Engineer: The target is bacterial NADH-quinone oxidoreductase subunit F, or possibly one domain of it: MQKEKTQTITIKVCMGSSCFARGNAANLDYIENFVKENGLDAKIEVIGSRCENNCAVGPNVIINGENCESASPVRLEAILKKYL

The starting design is a 94-residue minibinder: SHISKSIIKVLIEQIISHLKKFGGPQADVLIDALQDLLDNIDDIDADDLEIKLTEDEKEAKELAKKDDGDTDDIKFILAYFSTAKRMLRRRRKS

Predicted structure:
Amino acid sequence: MQKEKTQTITIKVCMGSSCFARGNAANLDYIENFVKENGLDAKIEVIGSRCENNCAVGPNVIINGENCESASPVRLEAILKKYL
Amino acid sequence: SHISKSIIKVLIEQIISHLKKFGGPQADVLIDALQDLLDNIDDIDADDLEIKLTEDEKEAKELAKKDDGDTDDIKFILAYFSTAKRMLRRRRKS
Repeated sequence: MQKEKTQTITIKVCMGSSCFARGNAANLDYIENFVKENGLDAKIEVIGSRCENNCAVGPNVIINGENCESASPVRLEAILKKYL
Repeated sequence: SHISKSIIKVLIEQIISHLKKFGGPQADVLIDALQDLLDNIDDIDADDLEIKLTEDEKEAKELAKKDDGDTDDIKFILAYFSTAKRMLRRRRKS
């Protein structure tokens, strides 16, 4: 059972060139489309950042403080469905 | 629901960073135009922002036609522009 009271979660997408080239351009596109199409704007805040610490395990997407290493749309779909 | 201008700001900042590495007077003109967008981004409406980014993208594509050596920076520049435009277009559903 999922409880989504008033808490907004933050998804931080590394937008540095390495992460962007490795797939975060597509991941960002997927996340933004998912939020818009499912009406999750009040629940999910998407922010961009540059990559500082985890370039070797990129592309990095941080969801609610946890790094989704080697993120892809397939992995993001599984995670994001929990917020529907 | 507002467009996430924080994402658009980061995209523009990344474009400027790569333009500075690419170099040259055409890149400098584009940097100035993009910096002006950043300075006013909280006040510009999404339709105008899309128009201005589309104009700037056209100039970046002209840079890409030159046989200068740093093609990696131009690839990143164009990818960031494309992403920003898609986000703005997706936001404006009417």

Where do they meet?

Analyst: The binder's first helix lies against target Met15 and the strand around Ile47. Its fourth helix covers target Phe20 and reaches a polar helical face carrying Asp29, Glu32 and Asn33. All structures and binding effects here are computed estimates, untested by experiment.

Engineer: Could you help me understand how the binder mutations Leu11Tyr + Tyr80Asp + Met87Ala affect recognition?

Analyst: Predicted recognition suffers greatly, and no reliable binding arrangement emerges. In the parent sequence, Leu11 touches target Met15 and Phe20, Met87 meets target Glu32, and Tyr80 covers Phe20 while hydrogen-bonding to the backbone of target Met15 and Ser17. A short, charged aspartate probably cannot fill that role, though any of the mutations could contribute.

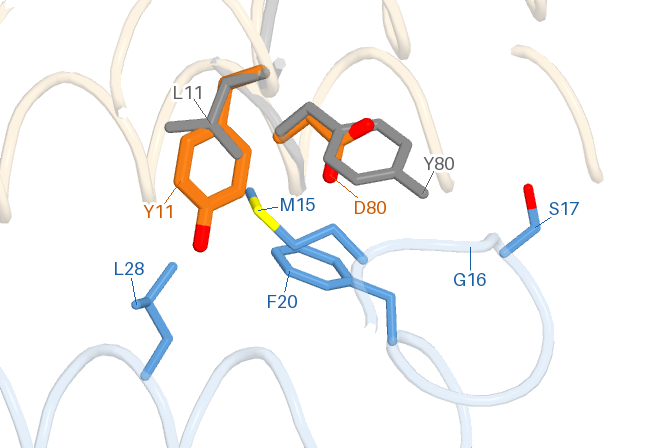
Leu11Tyr + Tyr80Asp overlaid on the earlier design's pose near target Met15, Ser17 and Phe20, with old side chains gray, new ones orange and target residues blue. Throughout, dashed lines are the polar contacts of just the one model drawn; only those that persist from model to model count as bonds in the text.

Engineer: Does Ser6Arg + Gln14Glu + Leu37Ile favour or disfavour binding?

Analyst: It disfavours predicted binding. Arg6 gains a salt bridge to target Glu45, Glu14 trades a hydrogen bond to target Met15's backbone for a salt bridge to Arg50, and position 37 stays off the interface. These contacts don't explain the decline.

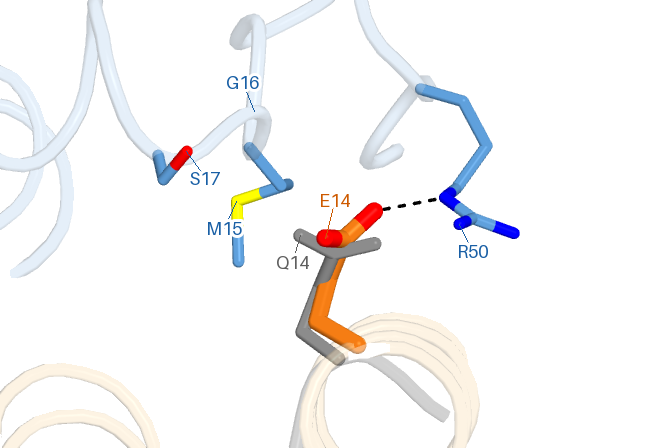
Gln14Glu beside target Met15 and Arg50.

Engineer: How does Ile7Met + Leu11Val + Gln14Leu compare with the parent sequence?

Analyst: It is expected to underperform badly, with no dependable placement on the target. Binder Ile7 normally nestles among target Met15, Leu28, Val46 and Ile47. Reshaping it, shortening Leu11 and removing Gln14's polar amide may together unseat the first helix.

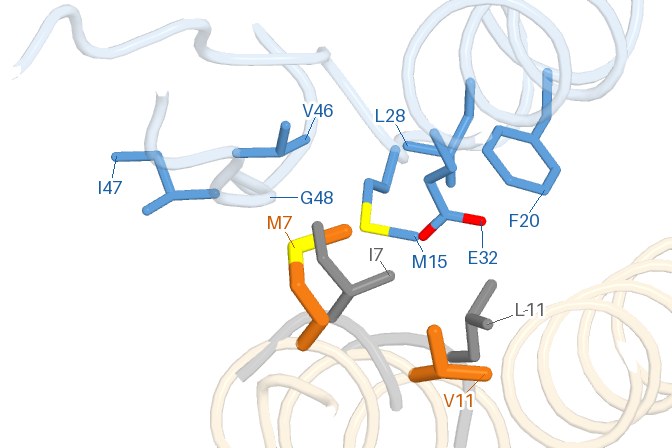
Ile7Met + Leu11Val near target Met15, Phe20, Leu28 and Ile47.

Engineer: Does Ile7Pro + Leu11Val + Gln14Val make a better binder?

Analyst: No, a worse one in the predictions. Pro7 keeps target Leu28 and Val46 but loses Met15 and Ile47. Val11 only grazes Met15, and Val14 rests against target Arg50 without the old hydrogen bond. The thinner cover over Met15 is a plausible cause, and proline can also distort helices.

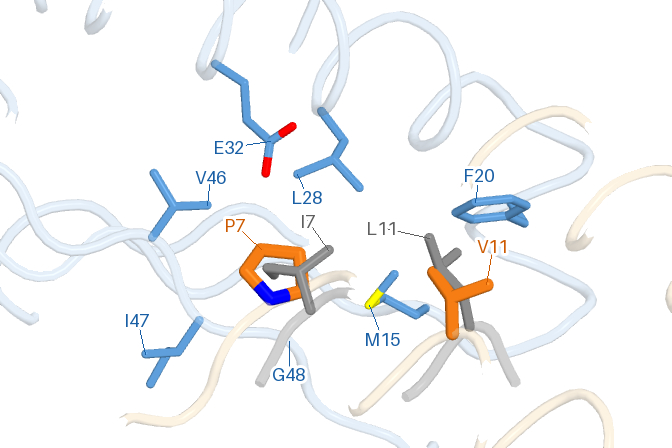
Ile7Pro + Leu11Val near target Met15, Leu28 and Val46.

Engineer: What does Ile3Tyr + Phe76Met do to recognition?

Analyst: Predicted recognition improves, so this becomes the parent sequence. Binder position 3 has no lasting target contact either way. Phe76 lay against target Ser17 and Ala21, whereas Met76 meets Ser17 and Phe20. A flexible side chain may fit here better, but the mutations aren't tested separately.

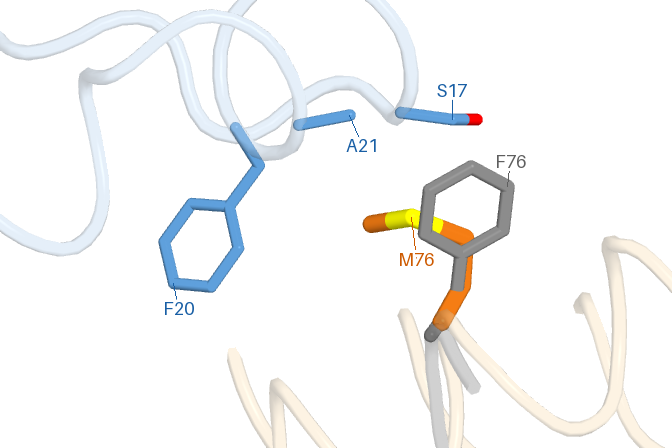
Phe76Met beside target Ser17, Phe20 and Ala21.

Engineer: Is binding favoured by Leu11Phe + Arg86Lys + Arg91Val?

Analyst: It is strongly disfavoured in the models. Phe11 adds target Leu28 to its Met15 and Phe20 contacts, Lys86 keeps the salt bridge to target Asp29, and Val91 loses only a glancing contact with target Lys36. Nothing obvious breaks, although the ring at 11 might crowd the interface.

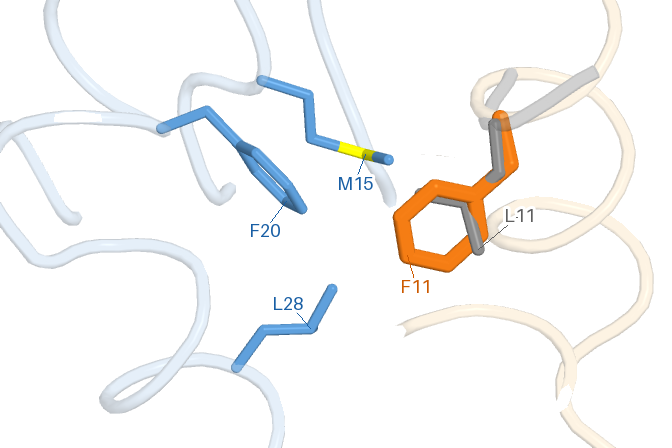
Leu11Phe among target Met15, Phe20 and Leu28.

Engineer: How does Gln14Glu + Ala27Gly measure up?

Analyst: It probably matches the parent sequence in predicted binding, and isn't kept. Glu14 again exchanges the hydrogen bond to target Met15 for a salt bridge to Arg50, while position 27 lies off the interface. That seems an even trade, casting suspicion on Ser6Arg or Leu37Ile for the earlier decline.

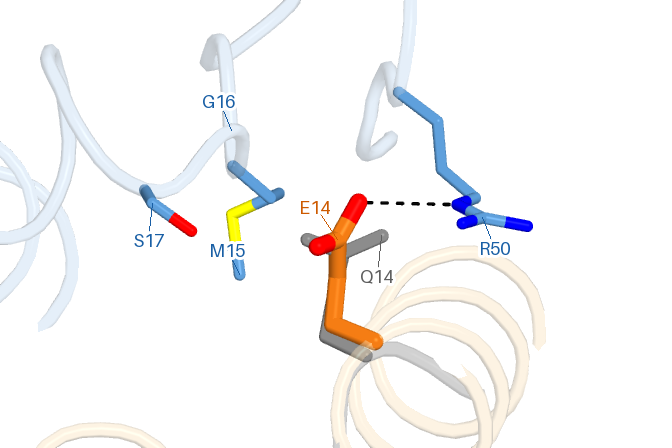
Gln14Glu near target Met15, Ser17 and Arg50.

Engineer: Is the binder better with Val10Ile + Leu11Met + Ser17Asp?

Analyst: Yes, it is predicted to be, and all three carry forward. Ile10 retains target Met15 and Gly48 and extends to Ser49. Met11 keeps Met15 but releases Phe20, and the binder's Asp17 makes no stable contact. Binder Met76 also gains target Ala21, and Met87 gains Leu28, so both helices may seat more snugly.

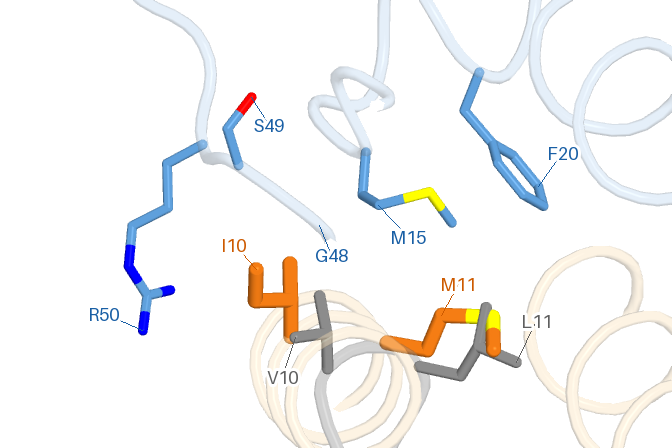
Val10Ile + Leu11Met near target Met15, Phe20, Gly48 and Ser49.

Engineer: How does recognition respond to Gln14Asn + Arg86Lys?

Analyst: It suffers sharply in the predictions. Asn14 hydrogen-bonds to target Met15 and Arg50 instead of Ser17. Lys86 now scarcely reaches target Asp29, and binder Met87 loses target Leu28 and Glu32. Both designs with Lys86 fare badly, suggesting that arginine's longer reach and broad charged tip help, though neither isolates it.

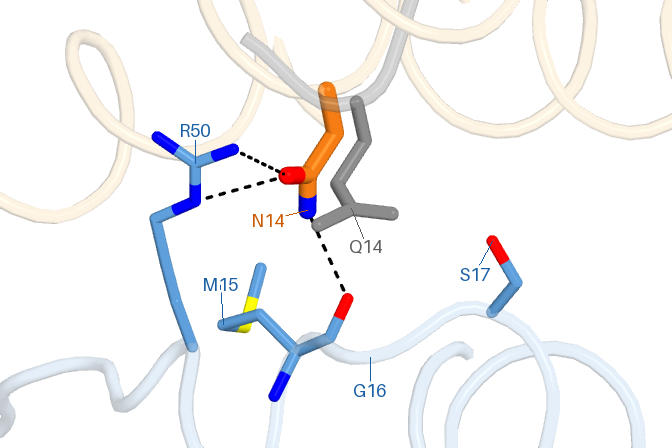
Gln14Asn near target Met15, Ser17 and Arg50.

Engineer: Which way does Ser6Ile + Met11Lys + Gln14Leu push binding?

Analyst: Heavily against it, by prediction, and the complex has no trustworthy arrangement. Ile6 and Leu14 cannot make their predecessors' side-chain hydrogen bonds to target Gly48 and Ser17. Lys11 also brings charge to the contact with nonpolar target Met15, where burying it would probably be costly.

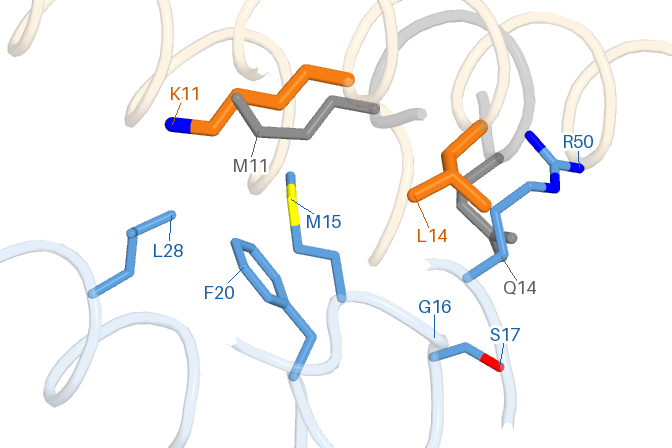
Gln14Leu + Met11Lys near target Met15, Ser17 and Phe20.

Engineer: How would you evaluate Met76Phe + Arg90Glu + Arg91Phe?

Analyst: It is expected to fall far below the parent sequence. Arg90 formed salt bridges with target Asp29 and Glu32 and a hydrogen bond with Asn33, whereas Glu90 merely brushes Lys36. Repulsion from that acidic patch is a likely cause. Phe76 also gives up target Phe20, and Phe91 finds no partner.

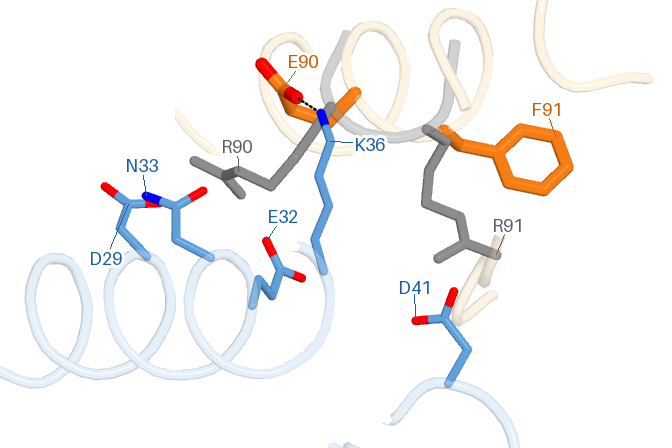
Arg90Glu + Arg91Phe near target Asp29, Glu32, Asn33 and Lys36.

Engineer: Does Glu13Arg + Arg91Glu improve the binder?

Analyst: No, it is predicted to be much worse. Glu91 gains a salt bridge to target Lys36, but Arg13 replaces the one to target Arg50 with a meeting of like charges. Binder Ser6 and Ile10 also lose target Gly48 and Ser49, respectively, hinting that the first helix loosens.

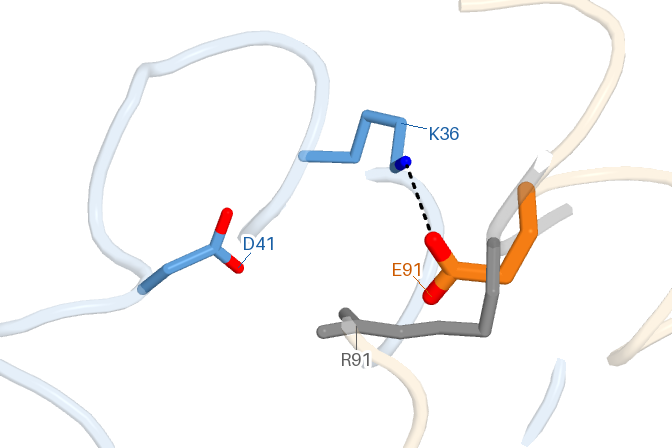
Arg91Glu near target Lys36 and Asp41.

Engineer: What happens to recognition with Ile10Met + Tyr80Phe?

Analyst: Modelled recognition drops steeply. Met10 keeps the old contacts and adds target Arg50. Phe80 still covers target Phe20, but without a hydroxyl it cannot hydrogen-bond to the backbone of target Met15 and Ser17. That loss is the likelier cause, although Met10 may contribute.

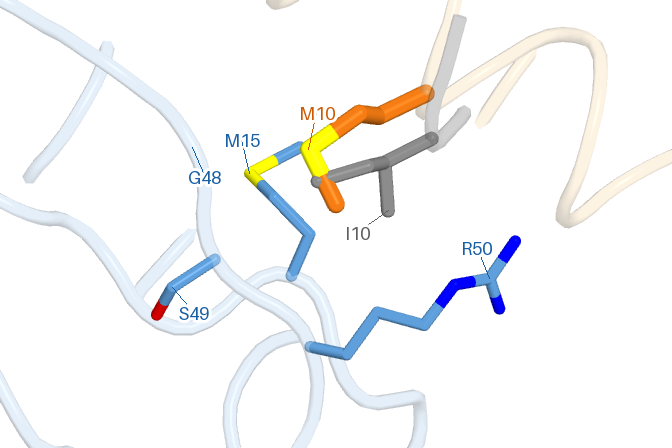
Ile10Met beside target Met15, Gly48, Ser49 and Arg50.

Engineer: Does Ile10Val + His18Asp help or hinder binding?

Analyst: It greatly hinders predicted binding. Val10 touches target Arg50 in place of Ser49, and the shorter Asp18 loses histidine's hydrogen bond to target Ser17. Valine served in earlier parent sequences, so I suspect His18Asp more, without being able to separate them.

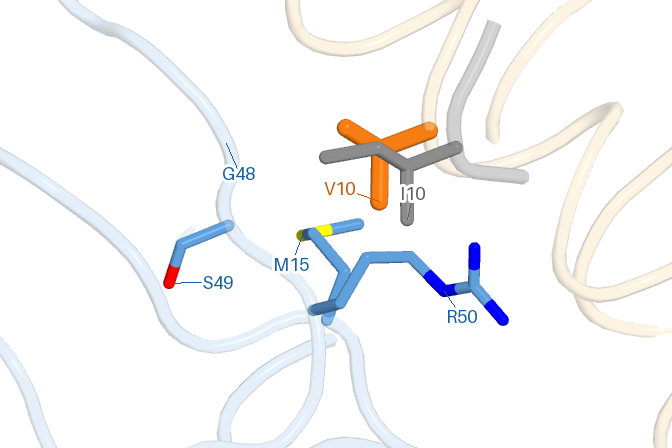
Ile10Val near target Met15, Gly48, Ser49 and Arg50.

Engineer: Where does Ile7Leu + Ile12Leu + Ala79Leu stand against the parent sequence?

Analyst: It probably outperforms it in predicted binding, and becomes the new parent sequence. Ala79 hardly reached target Phe20, while Leu79 sits against both Phe20 and Ala25. Leu7 keeps only target Met15 and Ile47, Leu12 stays off the interface, and binder Ser4 and Ser6 lose their hydrogen bonds to the target strand. Filling the space beside Phe20 may outweigh those losses.

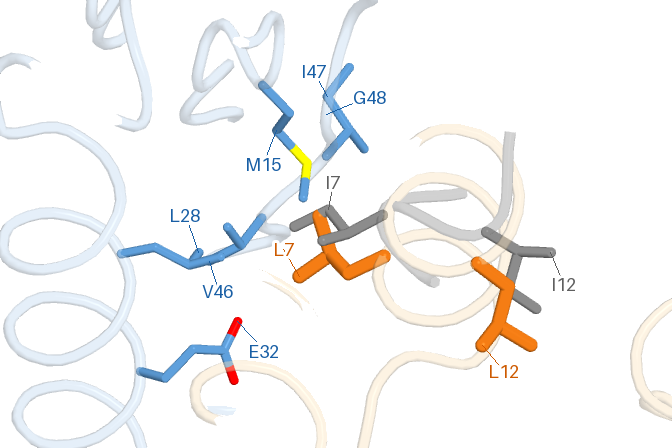
Ile7Leu + Ile12Leu with target Met15, Leu28, Val46 and Ile47.

Engineer: Does Gln14Glu + Ile31Ala + Asp45Ser give a better binder?

Analyst: No, it looks no different in the predictions, so the parent sequence stays. Gln14 now only skims the target, and Glu14 forms a salt bridge with target Arg50. The other two positions are off the interface. Binder Glu13 already pairs with Arg50, so another acid may add little.

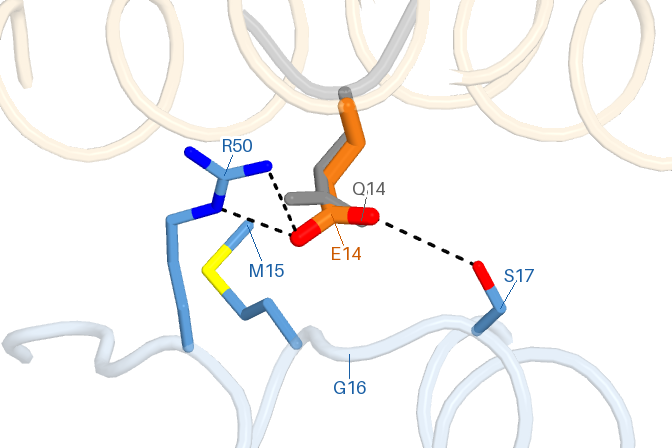
Gln14Glu beside target Gly16, Ser17 and Arg50.

Engineer: How is recognition affected by Glu13Ile + Met87Arg + Arg91Met?

Analyst: Predicted recognition suffers. Ile13 touches target Arg50 but cannot pair with its charge. Arg87 gains a salt bridge to target Glu32 while abandoning Leu28, and Met91 loses a faint contact with target Lys36. The new charge pair apparently fails to repay these losses.

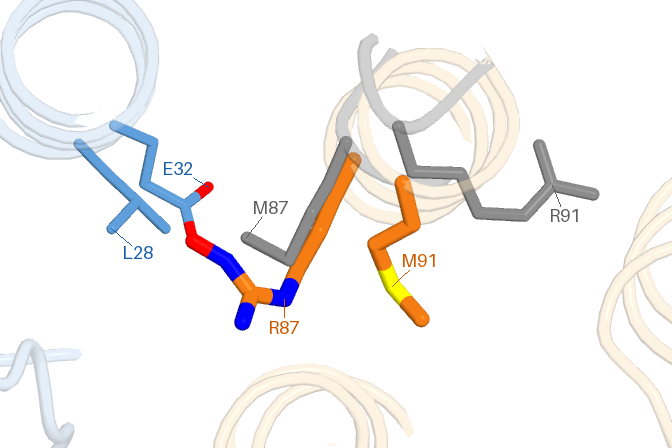
Met87Arg + Arg91Met near target Leu28 and Glu32.

Engineer: Does Gly24Ser + Asp39Asn + Thr71Gln favour binding or disfavour it?

Analyst: It is predicted to do neither, and isn't kept. These binder positions, in loops and the second helix, have no lasting contact with the target before or after.

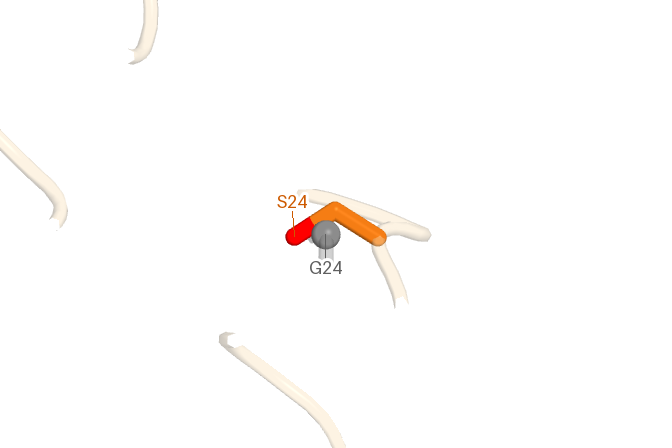
Gly24Ser, with no target residue close enough to be drawn.

Engineer: How does Glu13Gln + Gln14His + Tyr80Trp compare?

Analyst: It is expected to underperform the parent sequence by a wide margin. Gln13 loses the salt bridge to target Arg50. His14 and Trp80 both hydrogen-bond to target Met15's backbone, but Trp80 loses tyrosine's bond to target Ser17, and binder His18 loses its own. The bulkier rings may disturb the polar network around that residue.

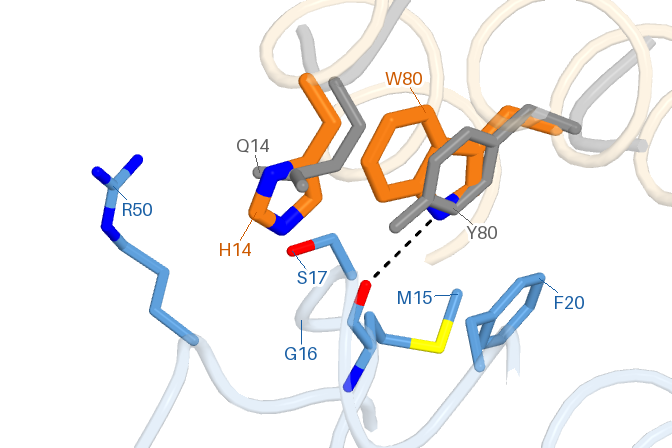
Tyr80Trp + Gln14His near target Met15, Ser17 and Phe20.

Engineer: Which design comes out best overall?

Analyst: The one combining Ile3Tyr + Ile7Leu + Val10Ile + Leu11Met + Ile12Leu + Ser17Asp + Phe76Met + Ala79Leu. It is predicted to bind far better than the start, with a confidently modelled interface.

Its sequence is: SHYSKSLIKIMLEQIIDHLKKFGGPQADVLIDALQDLLDNIDDIDADDLEIKLTEDEKEAKELAKKDDGDTDDIKMILLYFSTAKRMLRRRRKS

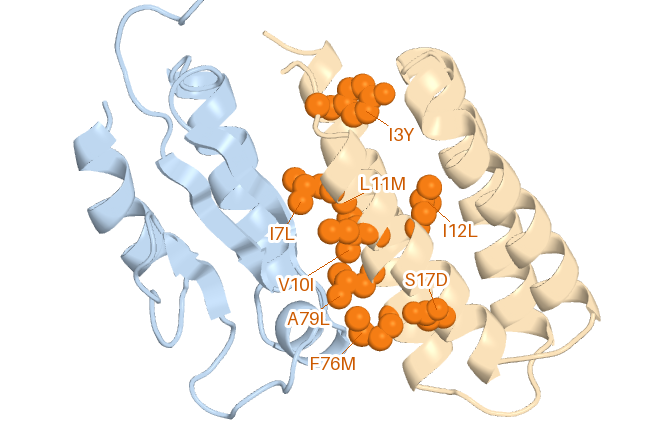
The final complex, with the target pale blue, the binder pale orange and side chains that differ from the start as orange spheres.

Engineer: What does this target want from a binder?

Analyst: The predictions favour nonaromatic hydrophobic side chains around target Met15, here binder Leu7, Ile10 and Met11, and close packing around target Phe20 and Ala21 from binder Met76, Leu79 and Thr83. Binder Tyr80 supplies both a ring for Phe20 and a hydroxyl for the target backbone, and every design replacing it does far worse.

Around that core, they favour binder His18 bonding to target Ser17, an acid at 13 facing target Arg50, methionine at 87 against target Leu28, and arginines at 86 and 90 facing target Asp29. Binder position 14 tolerates glutamine or glutamate.

They argue against rings, charge or a shorter side chain at 11, against reversing the charge at 13 or 90, and against assuming that an extra salt bridge brings a gain. Because the mutations come in groups, each single-position preference remains an inference.